The target is a DUF4303 domain-containing protein from Bacillota.

Target sequence: MEDFYTEKYLNTLRVGAETESNELFDKSHGFYIAVVQGFFRDYYYTRGSGFSFLLEEKPEYARYFTPWAQVAPTAFPNPAENQIIENYCSGVYLSPKQVVQLLRDLEQMPKVLEDLEGLWRDGQFAVLKKALTAAAELGVGLLEATEVVEPNPISPNESTSYSNLYHCDRDGVYLYMDTVSRQIEDAIRKSEE

Starting minibinder sequence: RLLEDFKKSPIETDEDLQRLFDLWTVLEFIRAALVDGLSDEEFDEAWNSMTEDQRELYREVMR

In silico complex, binder last:
């Protein structure tokens, strides 16, 4: 176990250092940081939305995020900033102060609550709030990344987790698996009518 | 039903974690096949790519 994770950790650092932010997005610098952090910290899964999509729709939310250039200016000379390509995003960073501010505004500003609940549907908002609360309790920031855990339904043997799956909080995973199960059941039911 | 049984079982070993991940992958495959629609060729390619553990999970889900 530890030897496998040590090897993956070193490989992740190398790939991140070699990736240019202006090239075709597949894995961003935020992804590699999130994978590394997932070996040492709990992380949380949501599907179908993210802060990058919130920023695309509502640029006023930029106040809650710190540009990647400020997060790791010497490690990422050309960091990607909130790129969305199809269903993938470059990810965002919330500083410890921004995490606390967002939690306050969720409690005090009905529009902020409505916007986030509208994007994190099907119970996923509770997972997002759990992540924000955990970061606030630790006095740390929050990272968003895509594809840290990657099931592959078209090539199931190629499914992979890039980080330590033991640290993935299961609430969001089970919520999404429940959603998929309901969709399957509905499809079977319709075919029998 | 199989998912609910997984939820009740503690995740204690690498094998437990792999089975959960396999179940997740299989459910997404079944959704792709039944909801999104796969050609026979796409279905066969994915099926032949599966491990036997993944195929067994499919059979249990679809029984």

Everything said here about structures and binding comes from computed predictions rather than measurements.

## Positions 17 and 48

What does Leu17Ala/Asn48Asp do to the binder's predicted binding? Next to nothing. Leu17, in the second helix, lies against the target's Leu165 and Tyr166, while the shorter alanine reaches only Leu165. Position 48 makes no lasting contact either way. Leucine's full bulk seems dispensable, and the starting design remains the baseline.

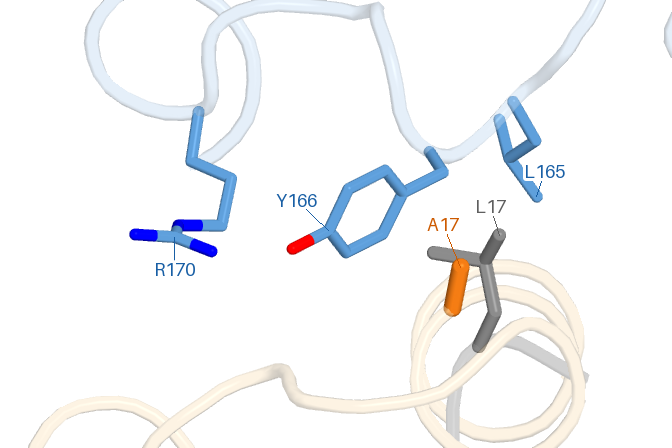
Leu17Ala near Leu165 and Tyr166, with the old side chain gray, the new one orange and target residues blue. Only one of the repeated predictions is pictured each time, with dashes for its possible hydrogen bonds; some don't hold up in repeat predictions, and the text doesn't count them.

## Position 7

Does Lys7Phe do anything at all? Yes, it strengthens predicted binding. Lys7, in the first helix, touches the target's Tyr174 and forms a salt bridge with Asp178. Phenylalanine trades that bridge for nonpolar contact with Met177, and the binder's Glu4 no longer sits near the like-charged Asp178. Either change could help, and Phe7 joins the baseline.

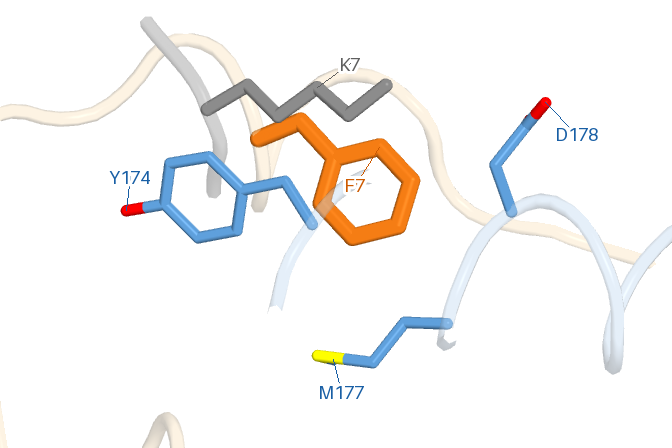
Lys7Phe beside the target's Tyr174, Met177 and Asp178.

## Position 17

Would Leu17Trp make the binder worse or better? Worse, by prediction. The model finds no reliable placement for the binder, so there are no new contacts to inspect. Perhaps the space by the target's Leu165 and Tyr166 accepts a smaller side chain but not a bulky indole.

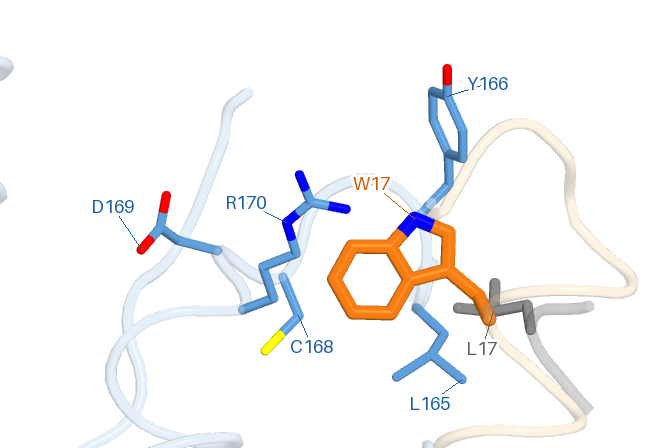
Leu17Trp near the target's Leu165, Tyr166 and Arg170.

## Positions 30 and 50

Does Ile30Val/Met50Trp leave predicted affinity intact? No, it drops sharply. In the baseline, Ile30 meets the target's Ile184, and Met50, in a loop, meets Pro156. With one shortened and the other enlarged, the modelled complex becomes too uncertain to read, and neither swap can be singled out.

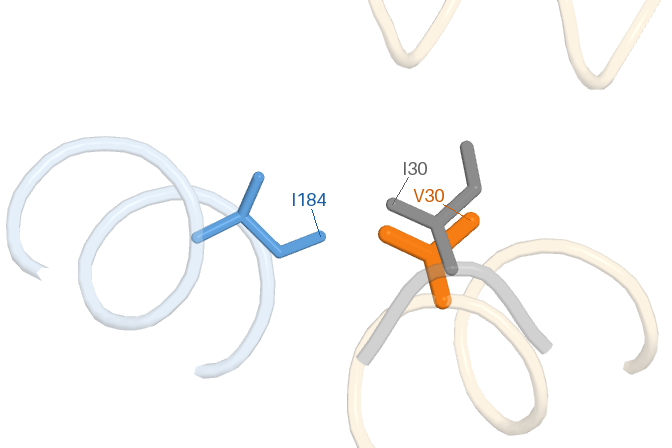
Ile30Val beside the target's Ile184.

## Position 25

Does Thr25Ile help, hurt or make no difference? It is predicted to help. Thr25, in the second helix, touches the target's Pro156 and hydrogen-bonds to Ser159. Isoleucine loses the bond but touches both residues and adds Pro151, suggesting that this proline-rich loop prefers a nonpolar partner. Nearby, the binder's Ser49 picks up Asn157 as Gln54 lets go of Pro156. Ile25 is carried forward.

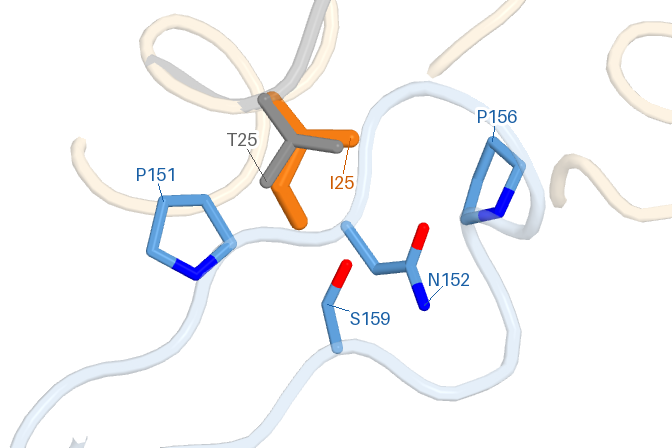
Thr25Ile among the target's Pro151, Pro156 and Ser159.

## Position 27

Is Leu27Ile worth making? Probably not, since predicted binding falls steeply. The contact at this position shifts from the target's Met177 to Val180, and the binder's Arg31 loses its hold on Gln183, although Glu28 gains contacts. Isoleucine branches closer to the backbone than leucine, which may alter how the second helix seats.

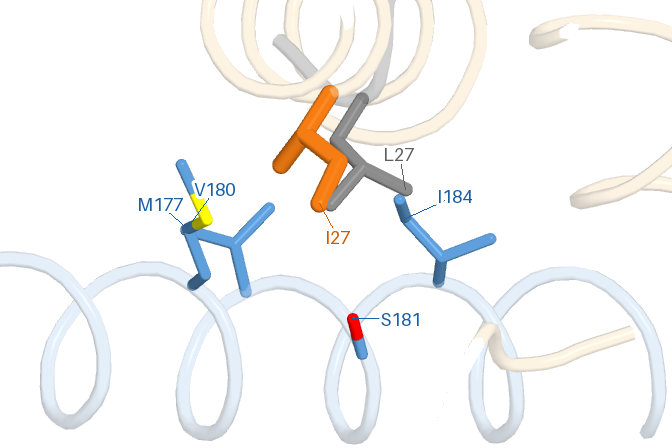
Leu27Ile near the target's Met177, Val180 and Ile184.

## Positions 1 and 57

What consequence does Arg1Ser/Leu57Met have? Predicted binding becomes much stronger. Yet neither the binder's first residue nor position 57, in its fourth helix, keeps steady contact with the target before or after. Elsewhere, Leu3 merely loses touch with the target's Ser181. The contacts do not explain the gain, and both swaps enter the baseline with the credit unassigned.

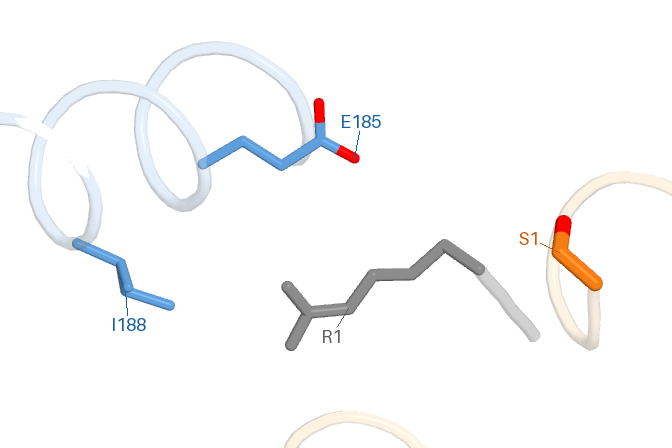
Arg1Ser, shown with the target's Glu185 and Ile188.

## Position 7

Does Phe7Lys change anything? Yes, it strengthens predicted binding. Phenylalanine by now touches only the target's Tyr174. Lysine keeps that contact and restores the salt bridge to Asp178, although the binder's Glu4 again lies near that acid. The preference at position 7 appears to depend on the rest of the binder, and Lys7 returns to the baseline.

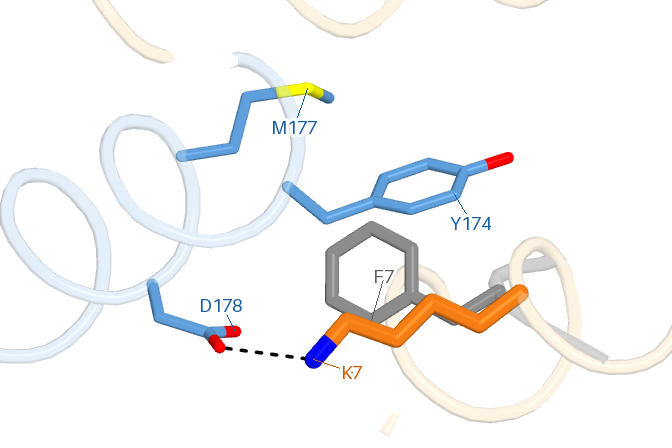
Phe7Lys beside the target's Tyr174, Met177 and Asp178.

## Position 29

Would Phe29Trp be a change for the worse or the better? For the worse, in the model. Both rings rest on the target's Pro153, so the larger one gains no partner. Meanwhile, the binder's Ala46 loses Ile154, and Ser49 loses its hydrogen bond to the Asn157 backbone. The extra bulk may nudge the third helix away from the target's loop.

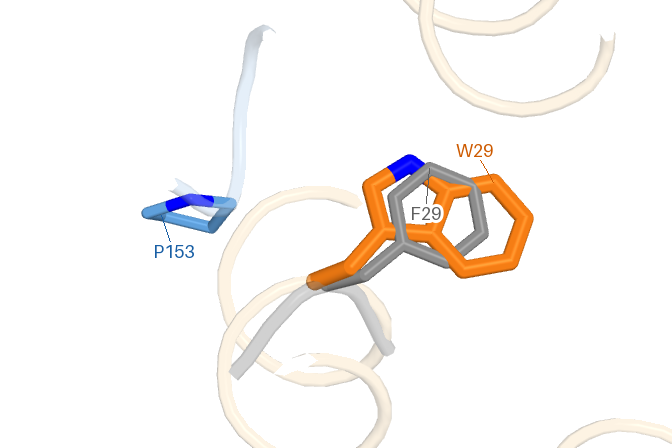
Phe29Trp against the target's Pro153.

## Position 34

Does predicted affinity hold up under Leu34Phe? Yes, it is about the same. Leu34, late in the second helix, touches the target's Ile188, whereas phenylalanine only grazes Ala187. The binder's Arg31 also gains contact with Ile184. This edge of the interface seems forgiving, and the baseline keeps leucine.

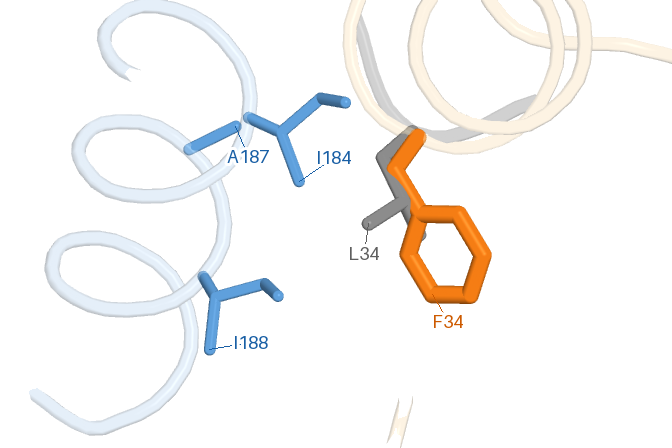
Leu34Phe near the target's Ile184, Ala187 and Ile188.

## Position 21

How does Phe21Asn rate: helpful, harmful or neutral? Very harmful to predicted binding. Phe21 nestles among the target's Val149, Glu150, Pro151, Ser159, Thr160 and Leu165. Small, polar asparagine holds on to none of them, and new hydrogen bonds elsewhere do not compensate. The ring is probably an anchor that fills this pocket.

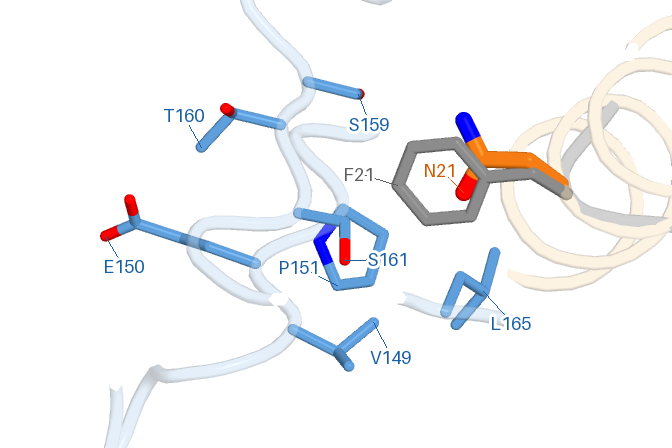
Phe21Asn among the target's Val149, Glu150, Pro151, Ser159, Thr160 and Leu165.

## Position 7

Is Lys7Ile worthwhile? Probably not, as binding is predicted to fall. Isoleucine still touches the target's Tyr174 but cannot pair with Asp178, and the binder's Leu3 and Leu20 both lose Tyr174. Glu4 also parts from Asp178, as it did with phenylalanine, so relieving that repulsion is evidently not enough.

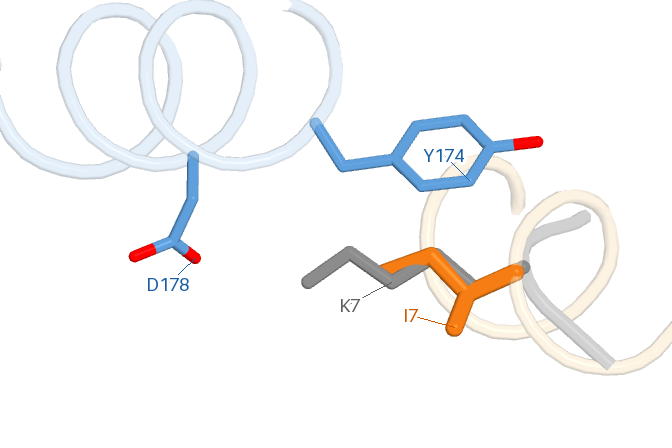
Lys7Ile beside the target's Tyr174 and Asp178.

## Positions 17 and 25

What follows from Leu17Gln/Ile25Met? Predicted binding becomes weaker. Glutamine preserves the contacts with the target's Leu165 and Tyr166, even adding a hydrogen bond to the Tyr166 backbone. Methionine keeps Pro151 and Ser159 but misses Pro156, and the binder's Ser49 loses its bond to the Asn157 backbone. A looser fit at that loop is plausible, but either swap could be responsible.

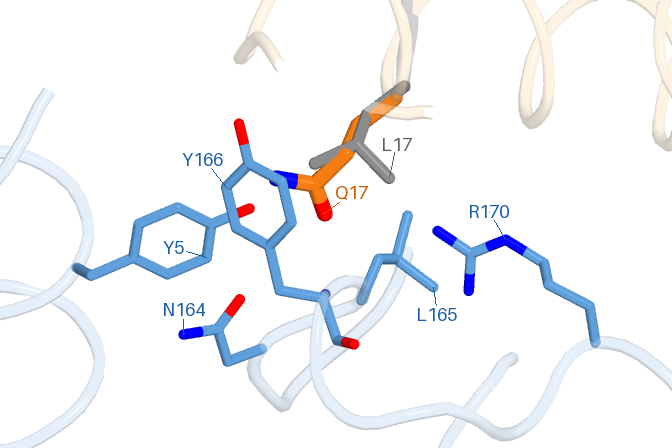
Leu17Gln near the target's Leu165, Tyr166 and Arg170.

## Position 20

Does Leu20Lys matter at all? Yes, it weakens predicted binding. Leu20, in the second helix, lies against the target's Arg170, Tyr174 and Met177. Lysine replaces this with a hydrogen bond to Tyr174, and the binder's Leu3 loses that tyrosine. A positive charge probably suits this largely nonpolar patch poorly, especially beside an arginine.

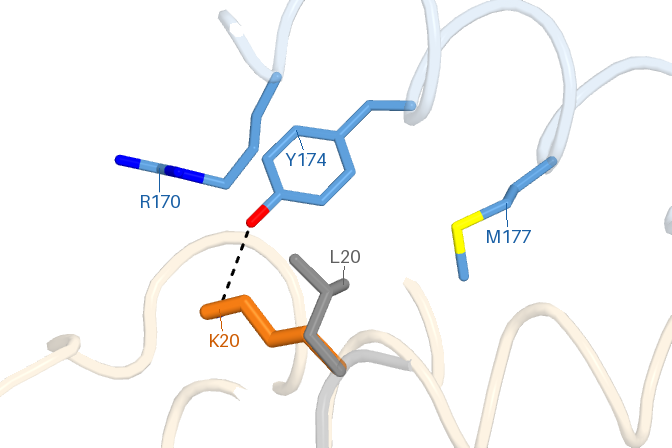
Leu20Lys beside the target's Arg170, Tyr174 and Met177.

## Positions 28 and 38

Would the binder fare worse or better with Glu28Ser/Leu38Ala? Worse, the predictions say. Glu28 forms a salt bridge with the target's Arg47. Serine keeps the contact with Pro153 but hydrogen-bonds to Tyr176 instead, while the binder's Arg31 loses its own bond to Tyr176. Leu38, in a loop, only brushes the target's Ile154, and alanine falls short. The missing bridge is the likelier cause, though it is not tested alone.

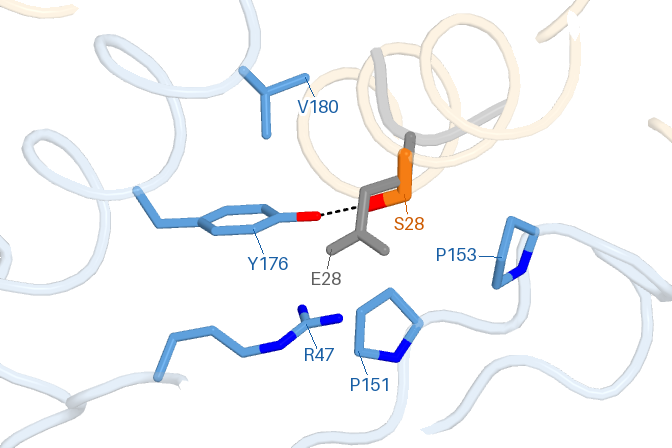
Glu28Ser near the target's Arg47, Pro153 and Tyr176.

## Positions 28 and 49

Is predicted affinity preserved with Glu28Ile/Ser49Leu? No, it drops a long way. Isoleucine touches the target's Pro153 and Tyr176 but offers Arg47 no charge. Ser49, in the third helix, hydrogen-bonds to both the side chain and backbone of the target's Asn157. Leucine leans on Pro156 and can bond to Asn157 only through its own backbone. Both swaps remove polar pairings, so either or both may account for the loss.

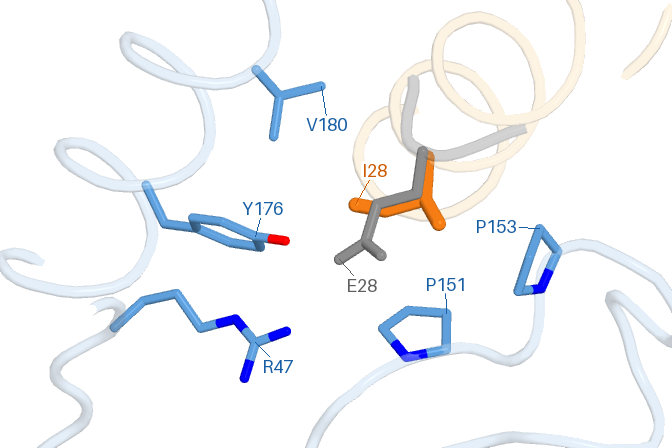
Glu28Ile near the target's Arg47, Pro153 and Tyr176.

## What the target asks of a binder

The best design carries Arg1Ser/Thr25Ile/Leu57Met. It is predicted to bind far better than the starting design, with a confidently modelled interface.

Final sequence: SLLEDFKKSPIETDEDLQRLFDLWIVLEFIRAALVDGLSDEEFDEAWNSMTEDQREMYREVMR

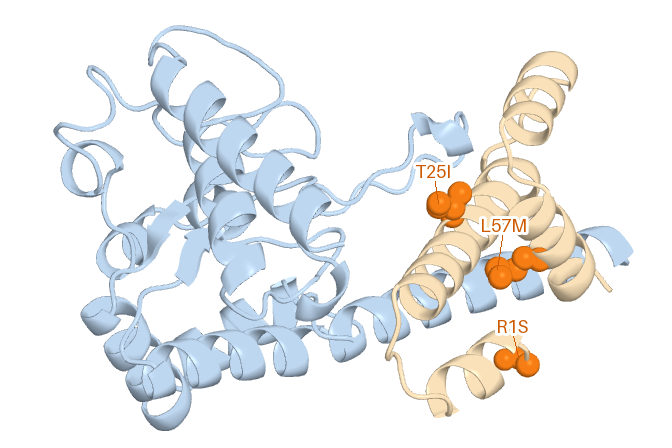
The final complex, with the target pale blue, the binder pale orange and side chains that differ from the start as orange spheres.

The predictions favor a nonpolar face on the binder's second helix: an aromatic Phe21 in the pocket by the target's Val149 and Leu165, Ile25 against Pro151 and Pro156, and leucines at 20 and 27 against Met177. The binder's Trp24 also makes broad contact here, though it is never swapped.

Around this face, they favor polar partners: Lys7 for the target's Asp178 in the final setting and, judging from paired swaps, Glu28 for Arg47 and Ser49 for Asn157. The Ser1/Met57 pair is favored too, for reasons the contacts do not reveal.

They argue against tryptophan at binder positions 17 and 29, isoleucine at 7 and 27, lysine at 20, asparagine at 21, and the Val30/Trp50 combination. A new hydrogen bond does not appear to repay the loss of a well-fitted nonpolar side chain.